# Shaping a minibinder for a lipoprotein surface

How does a small helical protein hold on to a surface that mixes exposed strand backbone, small polar side chains, hydrophobic patches and charges of both signs? That is the problem posed by this site on our target, a lipoprotein. Polar groups that give up water need new partners, and nonpolar ones need a matching shape. Every structure and binding effect here is a computed prediction, and none has been measured.

The target sequence: MTVRTALLSIAAVATLAACAPAPGPGMITGPAPFVPSDFAWSAQSGSASIDGRIAFRMDGQAFACTGSVGLTPDTPYTRQRFQTLYGSTDSAAVPEAVVRARTVADPNADYRSFVRSTTCQDGRFRFEGLPDGGWFIIAPVSAGGDRTVLMQYIRTRQGTTATVTL

The starting binder, 88 residues long: HRRRMMEEMSEEERMEMMEELFHAHLEYAKRKNGGKQPTFAEFSNPDLVREFFEELKREEGLSDEEMEEIMEMFMEEMEEMERLIFGN

The predicted pose of the binder on its target:
């Protein structure tokens, strides 16, 4: 066995991996890296809106908003994180303690300036001035001592108000 | 109207107060943001939060101690929201 044969074998494995059927246009099969430019689309102003209503019930109890509601841009990074935190990239209702237990700190991934904030009153919340795109709604709610986080994916379109019930 | 010491509030009273404070802070942040809804970085900014509570203290006639106690509770809820949004 020659050094050339071993190097060609390594190169062939690398090229076969690049040529093999791969998911989507990316090669990201592990953790998605934080890429700040992936968030830039979300910082634009637009004409889309979201009207949300909390209707979540469990064990005969209606849950109420507990503070603010966050709107996080859909990026490769946030999508993978929310799959981990919430077990879904579409919708979830997860106890707050469970979300906290799933938390993995990433101090280099500061995207707080891209998350939009509103509050919830009488079970209703609204986001305005949105560009087109995909978003994760994060709405903490409670019924007595039962604290739960609702997550819902939604897409926006210019000139429309997307309605959602959580 | 002034309410009793914070440690004598029921859990429901504390949650209702927090909801009202979060809403008032959002409105404050919007005024500082040209009427636009803030980013979380703006909403959670400690300097902005202190500004809001200093104004609330004057409007409601709170002592420095009352303001600091309520602001500490507010920041704890803000930190929890941050953990839920970012997973940090």
């Amino acid at each position: 066995m020659t050094v050339r044969t071993a190097l060609l074998s390594i190169a062939a494995v690398a090229t076969l991996a690049a040529c093999a059927p791969a998911p989507g246009p990316g090669m990201i099969t592990g953790p998605a890296p934080f890429v700040p430019s992936d968030f830039a689309w979300s910082a634009q102003s637009g004409s889309a809106s979201i009207d949300g209503r909390i209707a979540f019930r469990m064990d005969g109890q209606a849950f109420a908003c507990t503070g603010s509601v966050g709107l996080t841009p859909d990026t490769p990074y946030t999508r993978q994180r929310f799959q981990t935190l919430y077990g879904s990239t579409d919708s979830a209702a997860v106890p707050e303690a469970v979300v906290r237990a799933r938390t993995v700190a990433d101090p280099n991934a500061d995207y707080r300036s891209f998350v939009r904030s509103t509050t919830c009153q009488d079970g209703r919340f609204r986001f305005e001035g949105l560009p087109d795109g995909g978003w994760f709604i994060i709405a903490p709610v409670s019924a007595g001592g039962d604290r739960t986080v609702l997550m819902q994916y939604i897409r926006t379109r210019q000139g429309t108000t997307a309605t959602v019930t959580l | 109207h002034r309410r009793r010491m914070m440690e004598e509030m029921s859990e429901e009273e504390r949650m209702e107060m927090m909801e009202e404070l979060f809403h008032a802070h959002l409105e404050y942040a919007k005024r500082k943001n040209g009427g636009k809804q803030p980013t979380f970085a703006e909403f959670s900014n400690p300097d902005l939060v202190r500004e809001f509570f200093e104004e609330l203290k004057r409007e409601e006639g709170l002592s420095d101690e009352e303001m600091e106690e309520i602001m500490e509770m507010f920041m704890e809820e803000m930190e929890e929201m941050e953990r839920l949004i970012f997973g940090n």

Each candidate is made from the current lead, initially this starting binder, and compared with it.

1. Ile85, in the binder's last helix, rests against the target's Val115 and Ile138. Does Ile85 to Met leave the predicted affinity intact? In fact, predicted affinity increases, and this candidate becomes the current lead. Met85 keeps Ile138 and trades Val115 for the target's strand residues Val69 and Gly70. A longer, unbranched side chain probably reaches further into this hydrophobic patch, and methionine also suits a helix better.

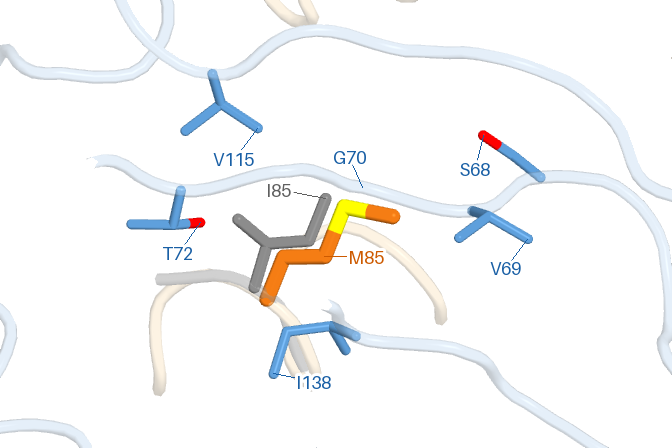
Ile85 to Met near the target's Val69, Gly70, Val115 and Ile138, with the old side chain gray, the new one orange and target residues blue. Each close-up shows one of several predicted models, with close polar atoms joined by dashes; a bond that most other predictions lack is treated as absent in the text.

2. Phe40, in the binder's third helix, lies against the target's Arg112 and Val115, while Leu84, in the last helix, touches the target's Glu96, Val99, Pro140 and Val149. Does Phe40 to Trp, together with Leu84 to Ala, weaken the interaction? No, the modelled interaction tightens, and both edits pass into the current lead. Trp40 keeps the backbone hydrogen bonds to the target's Val115 and Ser117 and extends to Ser68. Ala84 gives up both valines, while the binder's Met15 and Glu19 now meet the target's Thr66. A larger ring and a smaller side chain may let the binder settle differently, but neither edit can claim the gain alone.

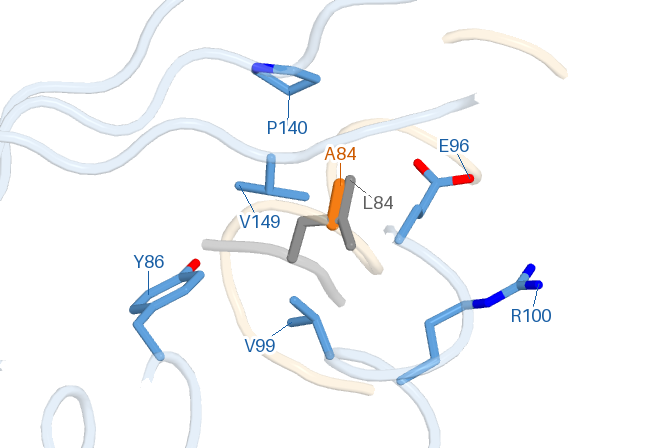
Leu84 to Ala beside the target's Tyr86, Glu96, Val99, Pro140 and Val149.

3. Gln37, in a binder loop, hydrogen-bonds to the target's Thr118 and to the backbone of Arg126 and Glu128. Is binding after Gln37 to Phe increased, decreased or unchanged? Decreased, in the prediction, so Gln37 stays. The ring lies against those same target residues and Phe127, but makes none of the hydrogen bonds. Exposed strand backbone presumably needs a polar partner, and nonpolar contact is a poor substitute.

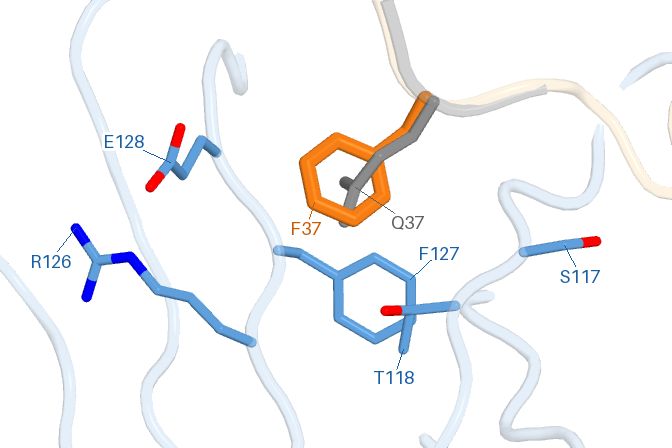
Gln37 to Phe beside the target's Thr118, Arg126, Phe127 and Glu128.

4. The binder's loop residue Pro38 pairs backbone to backbone with the target's Ser117, and Ala84 touches the target's Glu96 and Pro140. Should we expect Pro38 to Ile with Ala84 to Ser to boost binding? No, expect a steep decline; neither edit is kept. Ile38 preserves the backbone bond, and Ser84 gains a hydrogen bond to Glu96 but leaves Pro140. Lost loop rigidity or a hydroxyl in a partly nonpolar spot could be responsible, and this pair cannot separate them.

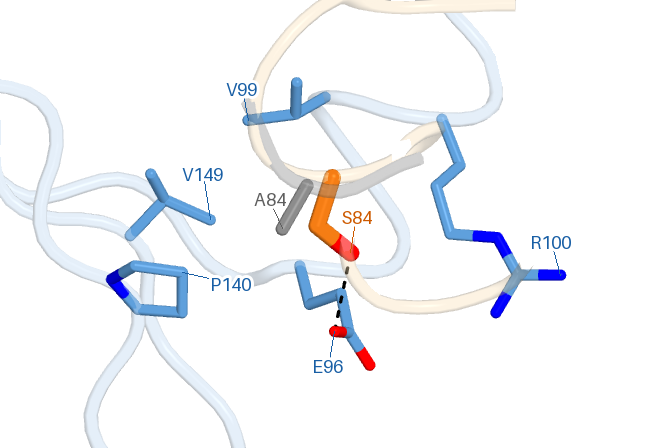
Ala84 to Ser near the target's Glu96, Val99 and Pro140.

5. Met81, in the binder's last helix, covers the target's Gly67 and Ser68. What is the predicted effect of Met81 to Asp? Neutral, and the current lead stands. Asp81 hydrogen-bonds to the target's Thr66 and Ser68, touches Pro140 and forms a salt bridge with Arg147. Why no reward? The new bonds may only repay the cost of taking a carboxylate out of water.

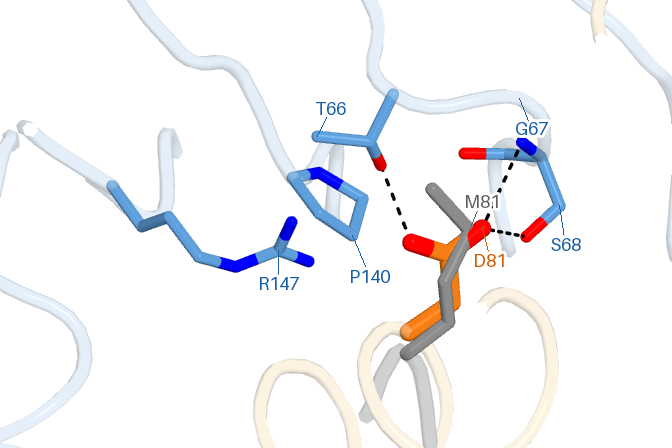
Met81 to Asp among the target's Thr66, Gly67, Ser68, Pro140 and Arg147.

6. Glu13, in the binder's second helix, has no lasting contact with the target. Does Glu13 to Gln leave affinity intact? Yes, computed affinity is essentially intact, and the edit is not adopted. Gln13 also stays clear of the target, so this charge seems to matter little.

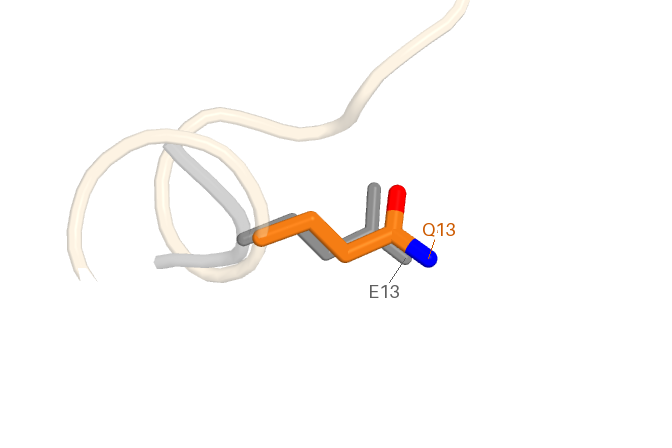
Glu13 to Gln, with no target residue close enough to be drawn.

7. Lys30, further along that helix, likewise makes no persistent contact with the target. Does Lys30 to Pro weaken the interaction? Yes, it greatly weakens the predicted interaction and is dropped. Pro30 finds no partner either, but the binder's Met15 leaves the target's Thr66, and Glu19 leaves Gln121 and the backbone of Asp122. Proline lacks the amide hydrogen a helix needs, so it probably distorts the helix that presents these residues.

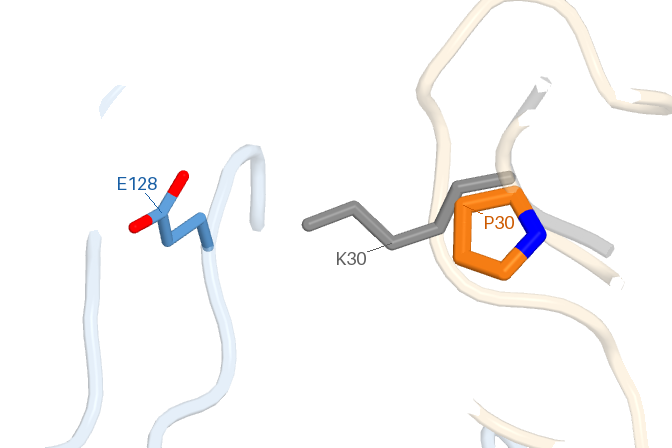
Lys30 to Pro, with the target's Glu128 nearby.

8. Return to the binder's Pro38 and its backbone bond with the target's Ser117. Would you classify binding after Pro38 to Thr alone as increased, decreased or unchanged? Sharply decreased, by prediction, so proline stays. Thr38 keeps the bond, as Ile38 did, yet the binder's Met15 and Glu19 again lose contacts. Both replacements free a backbone angle that proline locks, suggesting that its job is to shape the loop. Losing it could also account for candidate 4.

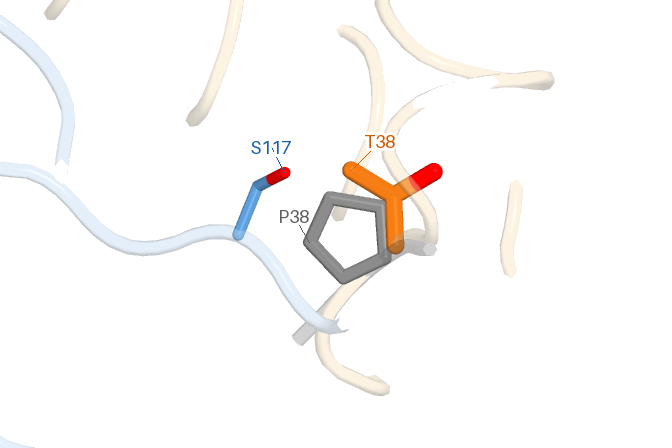
Pro38 to Thr beside the target's Ser117.

9. Arg2, in the binder's first helix, is away from the interface, and Arg83, in the last, leans against the target's like-charged Arg100. Should we expect a boost from Arg2 to His with Arg83 to Glu? No, expect no real change; the current lead stands. His2 makes no contact, while Glu83 forms a salt bridge with Arg100. Water may compete well for these charges, leaving little net gain, although the two edits could also offset each other.

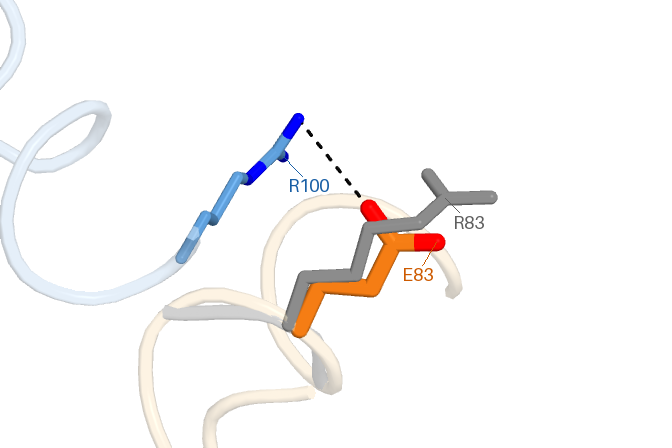
Arg83 to Glu beside the target's Arg100.

10. Ala41, in the binder's third helix, touches the target's Arg112 and Ser113 and shares a backbone hydrogen bond with Arg112. Arg83 still rests on the target's Arg100. What do Ala41 to Met and Arg83 to Pro do to predicted binding, in brief? The effect is strongly negative, and both are discarded. The binder can no longer be placed reliably on the target, so there are no new contacts to interpret. Proline disrupting the last helix is a plausible cause, though this candidate alone cannot clear Met41.

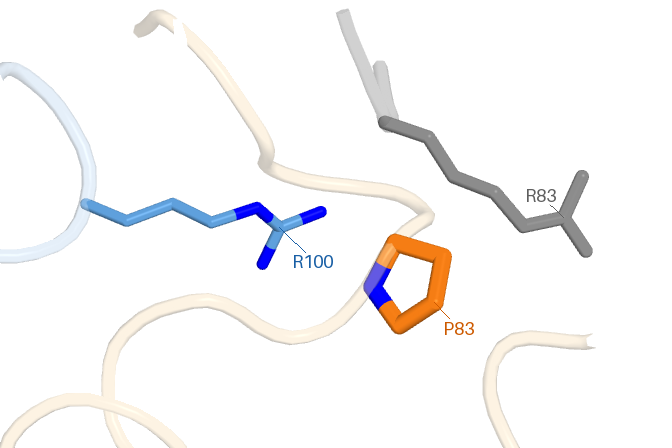
Arg83 to Pro, shown with the target's Arg100.

11. The binder's Met18, in the second helix, just grazes the target's Thr66, while Trp40 spans the target's Ser68, Arg112 and Val115. Does Met18 to Ala with Trp40 to Tyr leave affinity intact? No, predicted affinity drops steeply, and neither edit survives. Ala18 is out of reach of the target, and Tyr40 keeps its backbone bonds but loses Ser68. Phenylalanine served here earlier, so ring size may not be the whole explanation. Tyrosine's hydroxyl may fit poorly, or Met18 may support the binder's own fold.

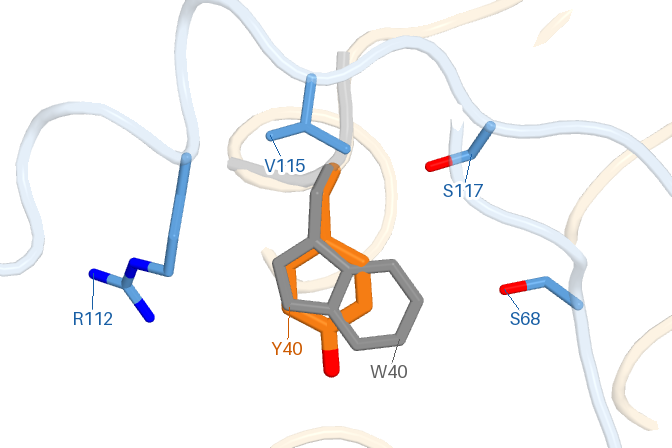
Trp40 to Tyr among the target's Ser68, Arg112, Val115 and Ser117.

12. Arg4, in the binder's first helix, has no regular partner on the target, and Arg83 adjoins the target's Arg100. Does Arg4 to Glu with Arg83 to Glu weaken the interaction? Yes, the computed interaction weakens, so the current lead remains. Glu83 makes the same salt bridge as in candidate 9, where the outcome was neutral. That casts suspicion on Glu4, but it stays off the target, and the contacts do not explain the loss.

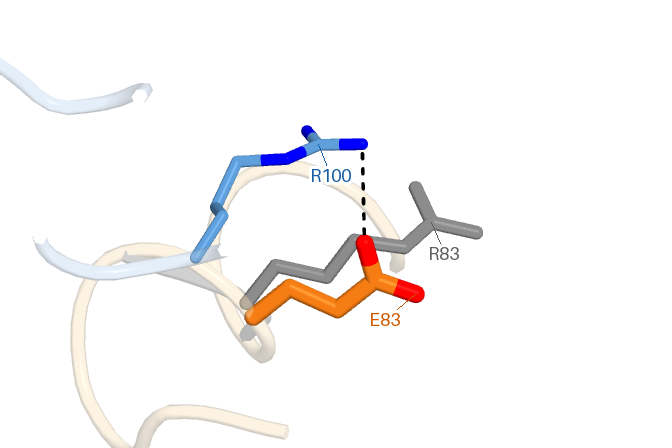
Arg83 to Glu, made here alongside Arg4 to Glu, facing the target's Arg100.

13. Phe43, in the binder's third helix, sits against the target's Ser117, and Glu80, in the last, lies near the target's like-charged Glu96. Is binding increased, decreased or unchanged by Phe43 to Leu with Glu80 to Asn? The prediction is a large decrease, and the pair is set aside. Leu43 only brushes the target's Ser68 and Ser117, and Asn80 only brushes Glu96 and Arg100. Any relief from repulsion seems outweighed, perhaps by the missing ring or by asparagine's poor fit in helices.

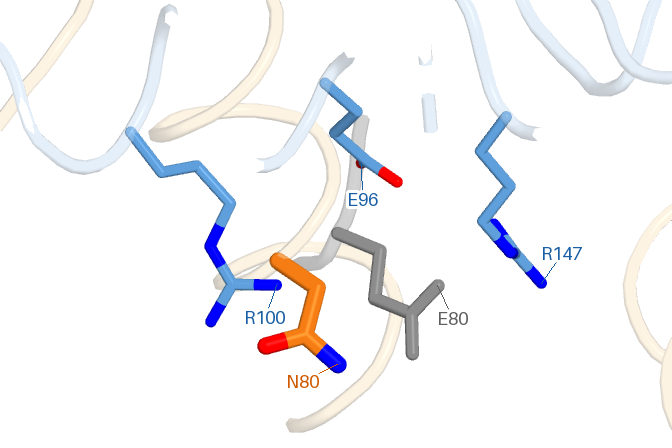
Glu80 to Asn near the target's Glu96, Arg100 and Arg147.

14. Consider again the binder's Ala41, against the target's Arg112 and Ser113. Should we expect Ala41 to Met by itself to boost binding? No, expect about the same binding; alanine stays. Met41 touches both residues, though the backbone bond to Arg112 is lost, as is the contact between the binder's Trp40 and the target's Ser68. The position appears to have room for a longer side chain, which points to Pro83 as the main trouble in candidate 10.

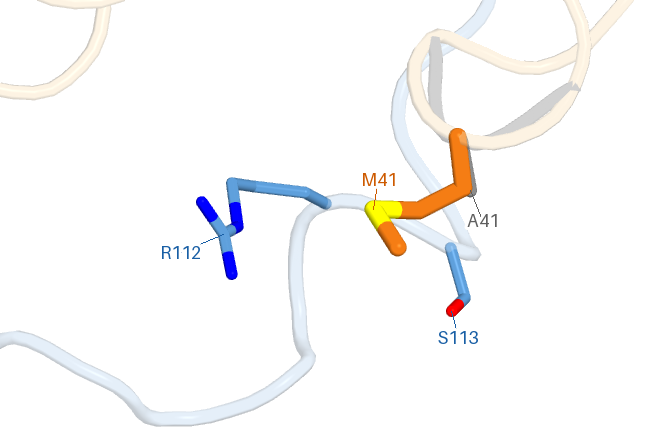
Ala41 to Met beside the target's Arg112 and Ser113.

15. Phe22, in the binder's second helix, lies over the target's Gly67. What is the modelled effect of Phe22 to Thr? Negative, so the ring is retained. Thr22 still reaches Gly67, but the binder's Met15 and Glu19 lose contacts while His23 and Leu26 gain others. Glycine leaves a flat surface that a broad ring probably covers better, and a small, branched replacement may let the helix shift.

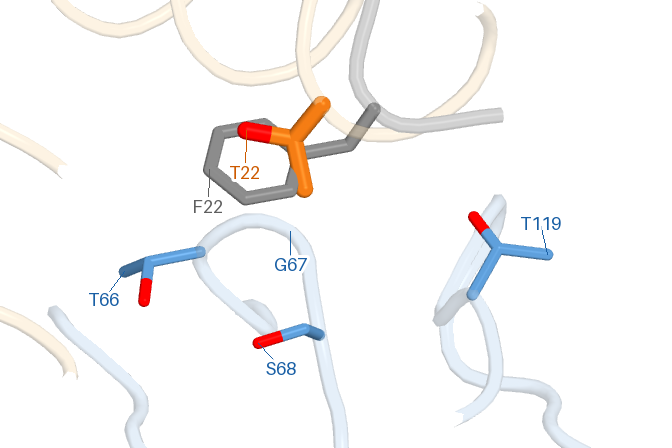
Phe22 to Thr near the target's Thr66, Gly67, Ser68 and Thr119.

16. The binder's Gln37 bonds to the target's Thr118, Arg126 and Glu128, and Glu77, in the last helix, forms a salt bridge with the target's Arg147. Does Gln37 to Lys with Glu77 to Ser leave affinity intact? No, predicted affinity drops, and both edits are left behind. Lys37 still bonds to Thr118 and Arg126, but exchanges the hydrogen bond to Glu128's backbone for a salt bridge with its side chain. Ser77 loses touch with the target. Either edit could be costly: lysine only donates hydrogen bonds, whereas glutamine also accepts them, and serine cannot answer Arg147's charge.

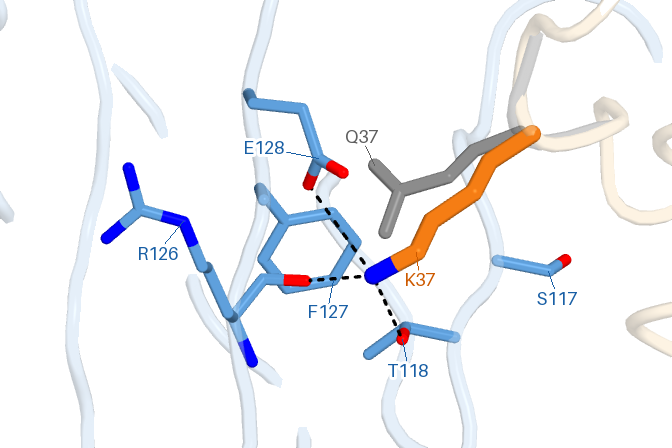
Gln37 to Lys beside the target's Thr118, Arg126 and Glu128.

17. The binder's Lys30, recall, sits in the second helix without a firm hold on the target. Does Lys30 to Val weaken the interaction? Yes, the predicted interaction weakens, though less than with proline, and lysine stays. Val30 makes no lasting contact, and the binder's Glu19 again slips from the target's Gln121 and Asp122 backbone. Valine is a poor helix former and proline a worse one, which fits the order of the losses, though both also remove a positive charge.

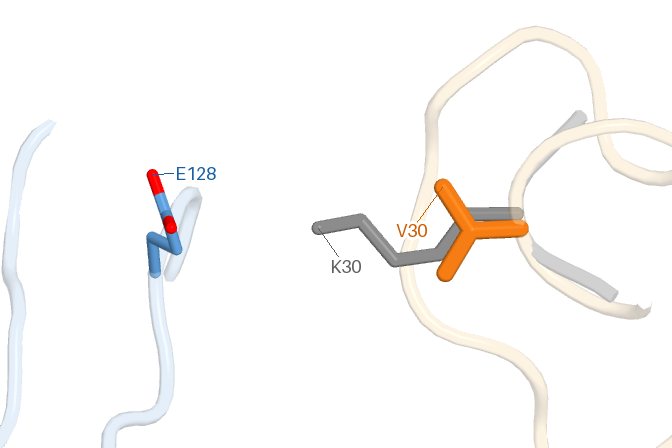
Lys30 to Val, with the target's Glu128 nearby.

18. The binder's Ala41 touches Ser113 and the positively charged Arg112 of the target. Would you classify binding after Ala41 to Glu as increased, decreased or unchanged? Essentially unchanged in the model, and the edit is not taken. Glu41 keeps alanine's contacts and backbone bond but forms no salt bridge. As with methionine, the extra length probably points toward solvent.

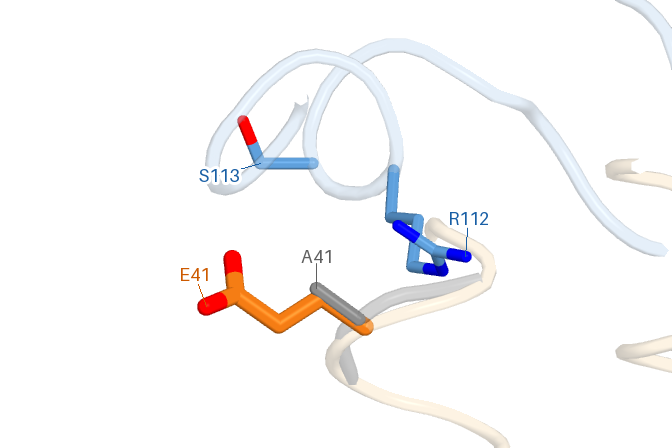
Ala41 to Glu beside the target's Arg112 and Ser113.

The best design overall is candidate 2, carrying Ile85 to Met, Phe40 to Trp and Leu84 to Ala. It is predicted to bind better than the starting binder, with a confidently modelled interface.

Its sequence: HRRRMMEEMSEEERMEMMEELFHAHLEYAKRKNGGKQPTWAEFSNPDLVREFFEELKREEGLSDEEMEEIMEMFMEEMEEMERAMFGN

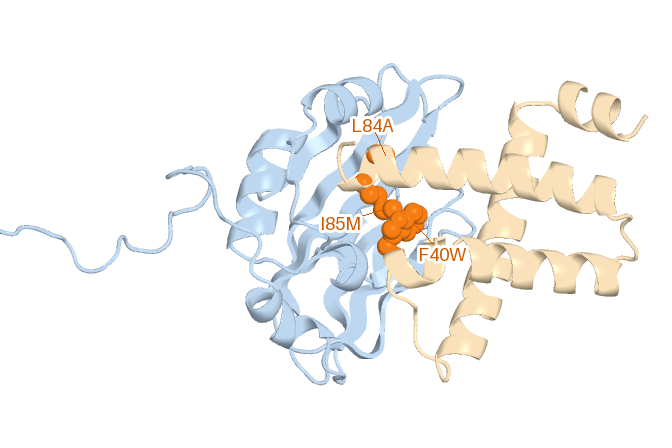
The final complex, with the target pale blue, the binder pale orange and the side chains that differ from the start as orange spheres.

So what does this target want? In the binder's central loop, the predictions favor an amide at 37 for the target's Thr118 and nearby backbone, and a rigid proline at 38 beside Ser117. They favor a large aromatic at binder position 40, against the target's Arg112 and Val115, and a flexible hydrophobic side chain at 85, by the target's Ile138 and Pro140. Trp40 and the small Ala84 are supported only as a pair. The binder's Phe22 is preferred over the target's Gly67, while the case for keeping Phe43 and Glu77 rests on paired edits. The binder's Phe86 and Glu82 also engage the target's Arg112, but are untested.

Binder positions 13, 41 and 81 tolerate the replacements tried, and new salt bridges bring no predicted gain in any candidate. The predictions argue against proline within the helices, valine at 30, and exchanging the loop's hydrogen bonds or rigidity for nonpolar bulk.